Antibody changes against a deazaflavin-dependent oxidoreductase

The target is a nitroreductase family deazaflavin-dependent oxidoreductase from Anaerolineae: MEDRSEIPFLYLTTTGWKSGQPHQIEIWFTALEDCFYIIAERGEKTHWVQNVRRQPAITFRVGEQMFKGTARMVEAEQEPQLHRQIQALSEAKYGWGDGLVVELKPKQKV

The starting antibody Fv and first reference, with heavy and light chains each numbered sequentially: VH: QVQLVQSGAEVKKPGSSVKVSCKASGGSFSFYTISWVRQAPGQGLEWMGGIILIGGPANYAQKFQGRVTITADESTSTAYMELSSLRSEDTAVYYCARRGPDDDDDDDDDSTPSIIWGQGTTVTVSS VL: QSALTQPASVSASPGQSITISCTGTSSDDRIENYLSWYQQHPGKAPKLLIFDASRRPSGVSHRFSGSKSGNTASLTISGLQAEDEADYYCSSYKSPAKLVFGTGTKVTVL

In silico complex, binder last:
């Protein structure tokens, strides 16, 4: 995928922390260096955030490329520069960037 | 669960303006993009522009740039489309459509995007 | 504004299968991103049939299937029924906030 600014959505698959079943969501995203970033407006109350905290191994798709990887939270207090940078990228792409930032680090193309 | 309710039909004279409202009810306001799409009698769907309900910028199709203004009032969950300098060829049904992430708390659901259309607003431009 | 090209009409008898194509008209209007198919009966708002080129929302009949190859997407209706007589539109993203619709296909059930 050559121009990520034109791709509107990322599809994230998490493991449901209650059911154990896969859940796929469609979500806005940005890319920085080798990672992808998504933002949860409702923060820790968001079910997919709870799923990621329980099982950080995830699968996601951008354009036509599927990845296996890991998710982690980007806390504003601990990583303020990265957090601010991701918010700015999301503001530029979608006009919004306020929420809990989650990093999706690809480990393997599928 | 989210419903989009549009304002009622309008009959307008050439040269005037029309402002159509699109009120969202139910659900929450997370990451929703409202698109305005029109359809002239016997014609296809034509995207006019869109706006993010949480205060993002409006975007317009080049054909309508300068004649269309799309705004939103987050406090009332309402988007607006105003088309100015009306002509007879602006006679159409005007739809709002919402696309956003699924904001259902149940993580067991498949990720069907939340795509919801308003009922349409008929605008008739005649002398 | 670019449009996605569809055949103007397709007809078949009940029980037959039909396929509707949707093709981008230039290199900048590729069907790589998040193609949807909509069904529209007269006087009604469009209804989502397919998203992400091949995914069916809950409640949509398995008789509808979508596929994509290169810059062409296809909607297939198998086991054609009278209620399938409607207009069909593909739609894709030109950028995160900009959409494009196909030219539309009228399906007639003979």
């Amino acid at each position: 995928m050559e121009d990520r600014s034109e791709i509107p959505f990322l599809y994230l698959t998490t493991t449901g922390w209650k059911s154990g079943q896969p859940h796929q969501i469609e979500i806005w995203f940005t890319a920085l260096e080798d990672c992808f970033y998504i933002i949860a407006e409702r923060g820790e109350k968001t079910h997919w955030v709870q799923n990621v905290r329980r099982q950080p191994a995830i699968t996601f798709r951008v354009g036509e490329q599927m990845f296996k990887g890991t998710a982690r939270m980007v806390e504003a207090e601990q990583e303020p520069q990265l957090h601010r940078q991701i918010q700015a990228l999301s503001e530029a792409k979608y006009g919004w960037g306020d929420g809990l930032v989650v990093e999706l680090k690809p480990k393997q193309k599928v | 669960q989210v419903q989009l309710v549009q304002s009622g039909a309008e009959v307008k004279k050439p040269g005037s303006s029309v402002k159509v409202s699109c009120k969202a009810s139910g659900g929450s306001f997370s990451f929703y993009t409202i698109s305005w799409v029109r359809q002239a009698p016997g014609q296809g769907l034509e995207w006019m522009g869109g706006i993010i309900l949480i205060g993002g910028p409006a975007n317009y199709a080049q054909k309508f740039q300068g004649r269309v203004t799309i705004t939103a009032d987050e406090s009332t969950s309402t988007a607006y489309m105003e088309l100015s300098s009306l002509r007879s060829e602006d006679t159409a049904v005007y739809y709002c459509a919402r696309r956003g992430p699924d904001d259902d708390d149940d993580d067991d659901d498949d990720s069907t995007p939340s795509i919801i259309w308003g009922q349409g607003t008929t605008v008739t431009v005649s002398s | 504004q670019s449009a996605l090209t569809q055949p103007a009409s397709v007809s078949a008898s009940p029980g037959q299968s039909i396929t509707i194509s949707c093709t981008g008209t230039s290199s900048d209007d590729r069907i790589e991103n998040y193609l949807s198919w909509y069904q529209q009966h007269p006087g009604k708002a469009p209804k989502l049939l397919i998203f992400d080129a091949s995914r069916r929302p809950s409640g949509v009949s398995h008789r509808f299937s979508g596929s994509k190859s290169g810059n062409t997407a296809s909607l297939t209706i198998s086991g054609l029924q009278a209620e399938d007589e409607a207009d069909y539109y593909c739609s894709s993203y030109k950028s995160p906030a900009k959409l494009v619709f196909g030219t539309g296909t009228k399906v007639t059930v003979l």

All structures and binding outcomes here are predicted, not measured.

1. What follows from glutamate in place of heavy Ser30, tyrosine in place of heavy Ile52, valine in place of heavy Pro57 and leucine in place of light Phe51? Only Ile52 makes substantial contact, against target Trp28 and Tyr94. Prediction: The set is predicted to weaken binding. No reliable pose emerges, so the cause is unclear, though tyrosine may be too bulky.

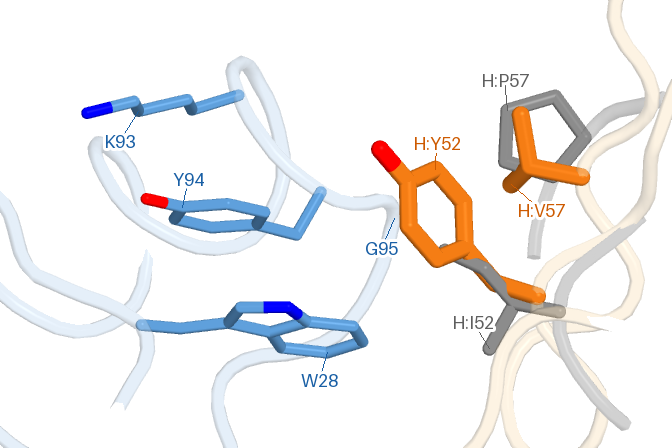
Heavy Tyr52 and Val57 (orange) overlaid on the earlier pose, with old side chains gray and target Trp28 and Tyr94 blue. Only one of the repeated predictions is pictured each time, with dashes for its possible hydrogen bonds; the discussion ignores those that don't recur across predictions.

2. How does the heavy chain fare with threonine in place of Ile54, glutamate in place of Asp102, isoleucine in place of Asp103 and tyrosine in place of Asp106? Ile54 rests against target Trp96; the aspartates make little contact. Prediction: Predicted binding is much stronger, and this becomes the reference. In a shifted pose, Glu102 meets target Ile27 and hydrogen-bonds to Trp48, while Tyr106 lies against target His23 and His47 and hydrogen-bonds to Asn51. Heavy Ile103 and Pro101 pair backbones with target Glu26 and Trp28; Thr54 only grazes target Gly95. Better seating of heavy CDR3 probably explains the gain, though no change is isolated.

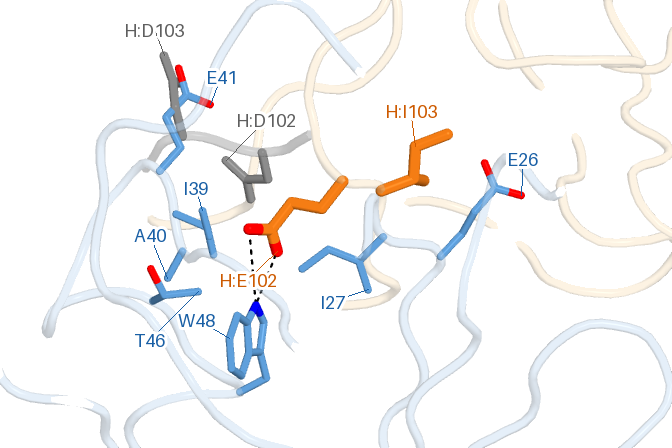
Heavy Glu102 and Ile103 near target Glu26, Ile27 and Trp48, with the earlier binder overlaid.

3. What about threonine in place of heavy Asp105, leucine in place of heavy Pro113, tryptophan in place of light Asn33 and asparagine in place of light Tyr93? Asp105 hydrogen-bonds to target His23 and Gln24, Tyr93 covers target Pro8 and Phe9, and the others touch little. Prediction: The combination is predicted to be deleterious. Thr105 keeps target Gln24 but loses His23, and Asn93 loses target Pro8. These losses may outweigh Trp33's packing against target Glu64.

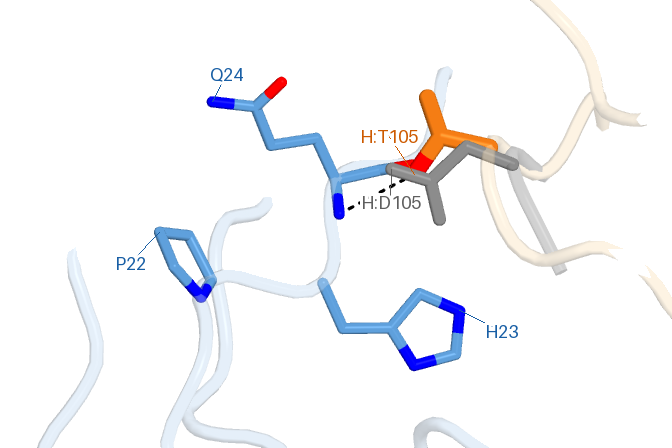
Threonine in place of heavy Asp105, near target His23 and Gln24.

4. What happens with histidine in place of heavy Arg98 and arginine in place of heavy Tyr106? Arg98 forms a salt bridge with target Glu41; Tyr106 contacts target His23, His47 and Asn51. Prediction: Predicted binding is weaker. The bridge disappears and Arg106 merely brushes the histidines, so lost charge pairing and ring packing could both contribute.

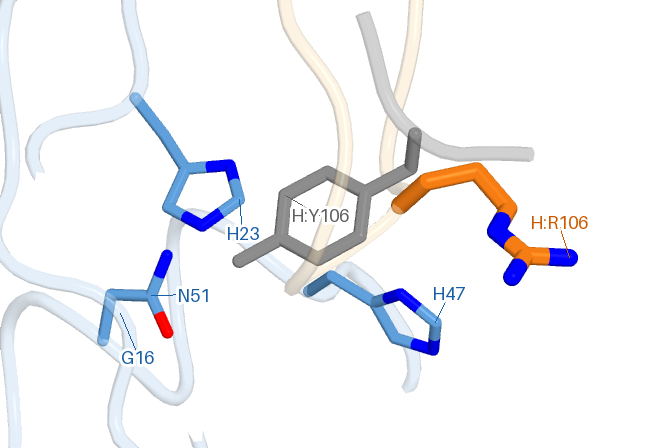
Arginine in place of heavy Tyr106, near target His23, His47 and Asn51.

5. How do threonine in place of heavy Arg99 and aspartate in place of light Pro96 fare? Arg99 lies against target Phe9 and pairs with Glu26; Pro96 meets target Pro8 and Tyr94. Prediction: They are predicted to weaken binding greatly, leaving no dependable pose. Removing a salt bridge and putting charge against nonpolar rings are both plausible causes.

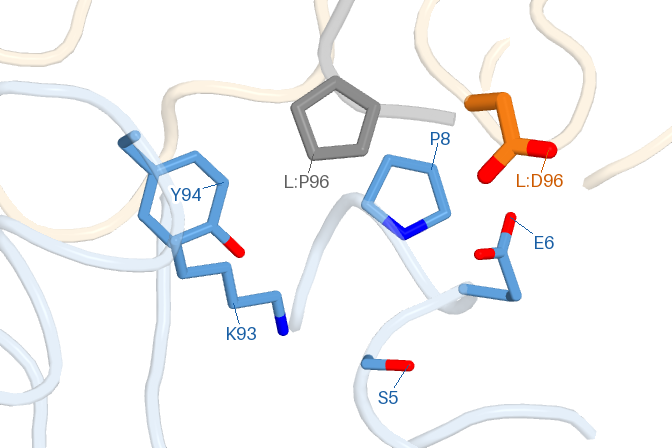
Aspartate in place of light Pro96, overlaid on the earlier pose near target Pro8 and Tyr94.

6. What comes of methionine in place of heavy Glu102 and glutamate in place of heavy Thr112? Glu102 contacts target Ile27 and Trp48; Thr112 grazes target Arg42. Prediction: Predicted binding is far weaker. The pose shifts, Met102 moves to target Ile25 and Glu26, and heavy Pro101 loses its backbone bond to target Trp28. Glutamate's hydrogen bond may hold the loop in register.

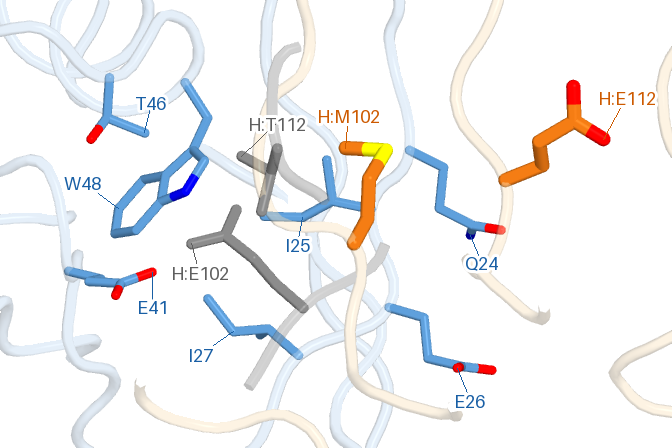
Heavy Met102 and Glu112, with target Ile25, Glu26 and Trp48.

7. What about phenylalanine in place of heavy Pro101 and serine in place of heavy Asp110? Pro101 nestles among target Trp28, Glu41 and Trp96; Asp110 skims target Arg42 and Lys45. Prediction: The pair is predicted to be strongly deleterious. The pose is uncertain, but phenylalanine may overfill proline's niche.

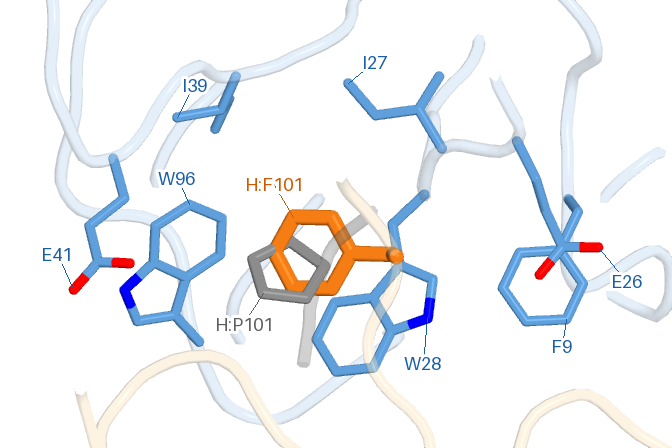
Phenylalanine in place of heavy Pro101, with target Trp28, Glu41 and Trp96.

8. What follows from valine in place of heavy Arg99 and threonine in place of heavy Asp110? Arg99 engages target Phe9 and Glu26; Asp110 lightly touches target Arg42 and Lys45. Prediction: Predicted binding is much weaker. Thr110 remains peripheral, while Val99 scarcely reaches target Phe9 and forms no salt bridge, suggesting that position 99 needs length and positive charge.

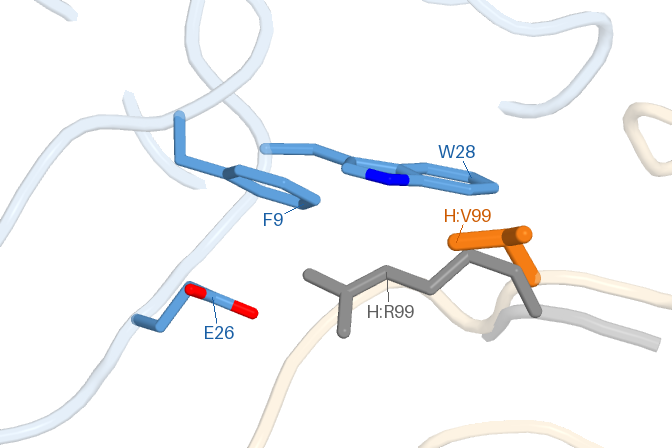
Valine in place of heavy Arg99, near target Phe9, Glu26 and Trp28.

9. How do histidine in place of heavy Tyr106 and glutamate in place of heavy Asp109 fare? Tyr106 meets target His23, His47 and Asn51; Asp109 has no lasting partner. Prediction: They are predicted to weaken binding sharply. No trustworthy pose explains this, though a smaller ring may fail to span tyrosine's contacts.

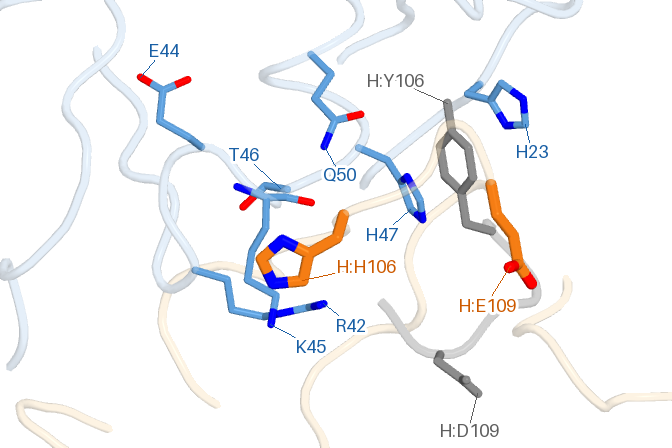
Heavy His106 and Glu109 overlaid on the earlier pose, with target His23, Arg42 and His47.

10. What happens with asparagine in place of heavy Gly100, alanine in place of heavy Pro101, aspartate in place of heavy Tyr106 and tyrosine in place of light Arg30? Pro101 contacts target Trp28, Glu41 and Trp96, Tyr106 contacts target His23, His47 and Asn51, and the others touch little. Prediction: Predicted binding is far weaker. In a shifted pose, Ala101 retains only target Trp28 and Asp106 only target His47. Reduced packing probably loosens the loop.

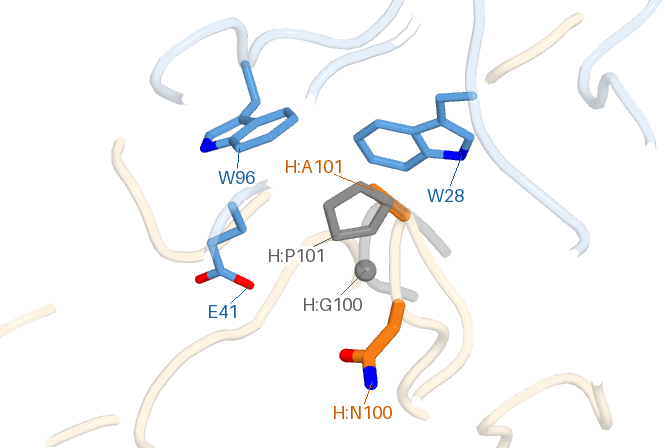
Heavy Asn100 and Ala101, with target Trp28, Glu41 and Trp96.

11. What comes of lysine in place of heavy Phe31 and asparagine in place of light Arg55? In the reference, Phe31 has no stable contact and Arg55 hydrogen-bonds to target Gln24. Prediction: The pair is predicted to be beneficial and joins the reference. Lys31 lies against target Trp96, Asn55 stays against Gln24, and light Tyr34 gains target Phe9. Lysine's long, cationic side chain may suit the tryptophan ring, but either change could be responsible.

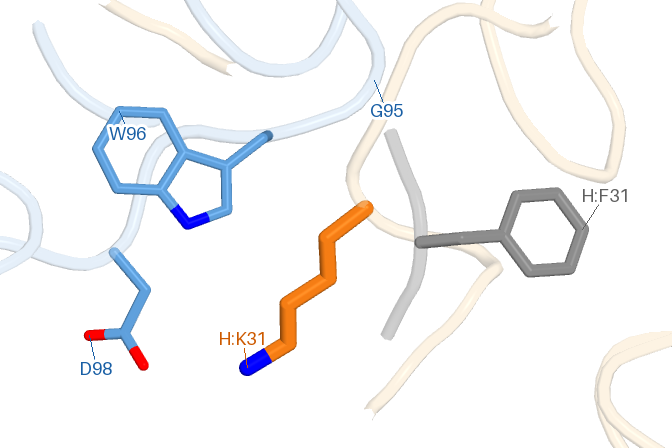
Lysine in place of heavy Phe31, near target Trp96 and Asp98.

12. What about lysine in place of heavy Arg99 and proline in place of heavy Asp105? Arg99 contacts target Phe9 and Glu26; Asp105 hydrogen-bonds to target His23 and Gln24. Prediction: Together they are predicted to strengthen binding, giving a new reference. Lys99 preserves both contacts, while Pro105 only grazes target Gln24. Heavy Tyr106 loses some contacts, but heavy Asp107 gains a salt bridge to target Arg42 and a bond to His47's backbone. Proline may reshape the loop favorably, though its effect is not isolated.

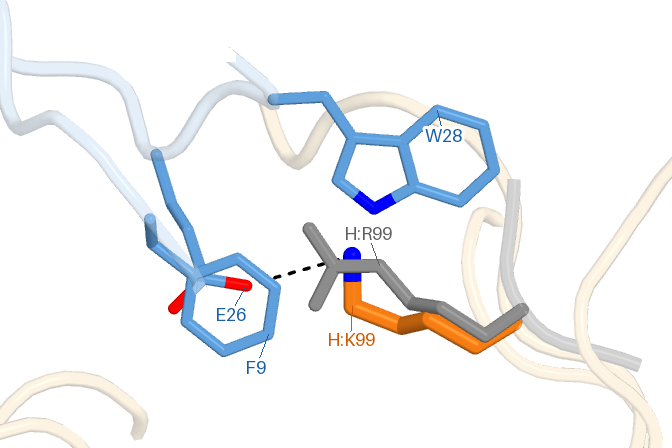
Lysine in place of heavy Arg99, near target Phe9 and Glu26.

13. What follows from glutamine in place of heavy Asp107, serine in place of heavy Asp108, valine in place of heavy Asp109 and serine in place of light Phe51? Asp107 pairs with target Arg42, all three aspartates reach target His47 (Asp108 faintly), and Phe51 rests against target Glu26. Prediction: Predicted binding is much weaker. Gln107 keeps His47 without the salt bridge, Ser108 and Val109 disengage, and Ser51 hardly reaches Glu26. Lost acidity beside a basic patch and reduced packing may both matter.

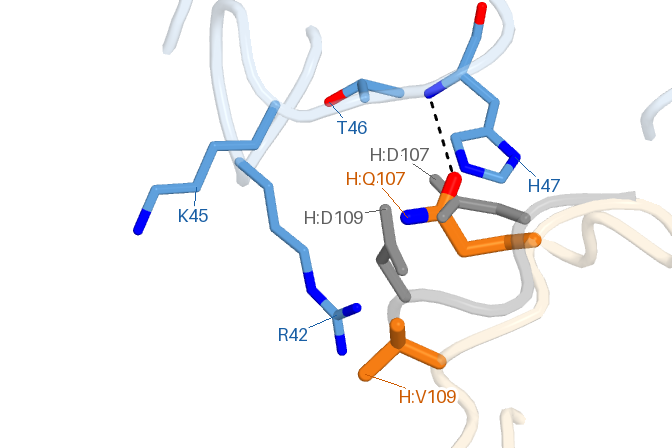
Heavy Gln107 and Val109, with target Arg42, Lys45 and His47.

14. How do valine in place of heavy Lys99 and tryptophan in place of heavy Asp110 fare? The old residues form salt bridges with target Glu26 and Arg42, respectively. Prediction: The changes are predicted to be severely deleterious. No reliable pose results, plausibly because neither replacement can pair charges.

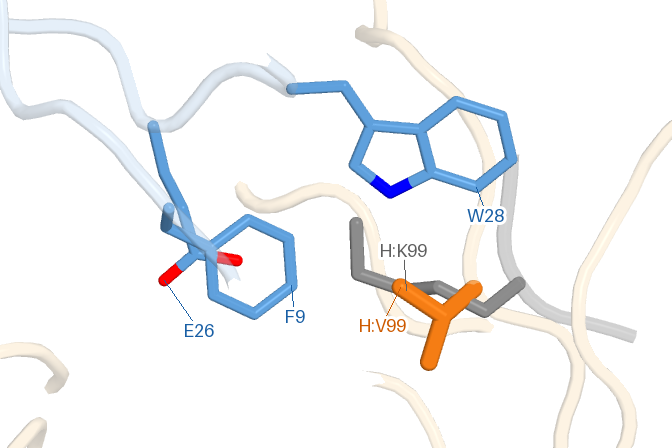
Valine in place of heavy Lys99, with target Phe9 and Glu26.

15. What happens with leucine in place of heavy Ile52 and leucine in place of light Lys94? Ile52 sits against target Tyr94 and Gly95; light Lys94 brushes target Glu6. Prediction: The pair is predicted to be roughly neutral, and the reference stays. Heavy Leu52 still meets target Tyr94 and light Leu94 remains marginal, suggesting that similar nonpolar bulk suffices at heavy position 52.

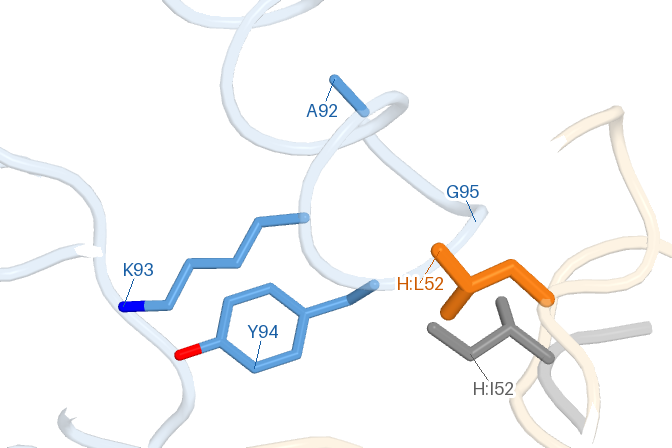
Leucine in place of heavy Ile52, near target Tyr94 and Gly95.

The best design carries the changes from trials 2, 11 and 12, with predicted binding far stronger than at the start: VH: QVQLVQSGAEVKKPGSSVKVSCKASGGSFSKYTISWVRQAPGQGLEWMGGIILTGGPANYAQKFQGRVTITADESTSTAYMELSSLRSEDTAVYYCARKGPEIDPYDDDDSTPSIIWGQGTTVTVSS VL: QSALTQPASVSASPGQSITISCTGTSSDDRIENYLSWYQQHPGKAPKLLIFDASNRPSGVSHRFSGSKSGNTASLTISGLQAEDEADYYCSSYKSPAKLVFGTGTKVTVL

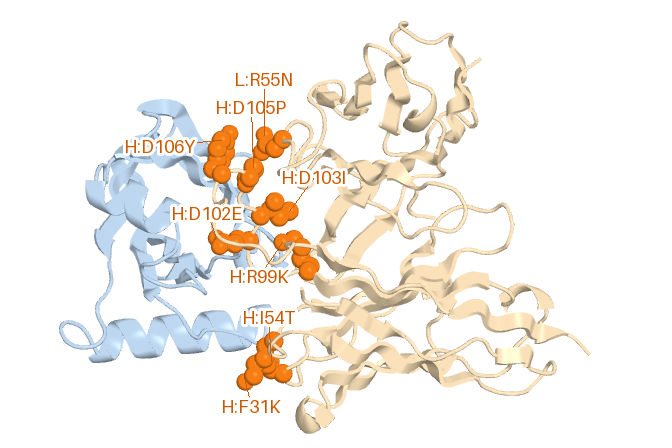
The final complex, with target pale blue, binder pale orange and changed side chains as orange spheres.

The predictions favor an interface centered on heavy CDR3, whose backbone pairs with target Glu26 and Trp28. On the heavy chain, they favor a long cation at 99 for target Phe9 and Glu26, compact proline at 101 against target Trp28 and Trp96, glutamate at 102 for target Trp48, and tyrosine at 106 beside target His23. Heavy aspartates at 107, 109 and 110 suit the patch formed by target Arg42 and His47.

Around that loop, the favored design sets heavy Lys31 against target Trp96, a medium aliphatic residue at heavy 52 against target Tyr94, and the rings of light Tyr34, Tyr93 and Pro96 around target Pro8. Because changes always come in groups, individual preferences remain inferences. The predictions argue against uncharged residues at heavy 99, replacing heavy Pro101, Glu102 or Tyr106, stripping the acids near target Arg42, and exchanging light Tyr93 or Pro96 for small polar residues.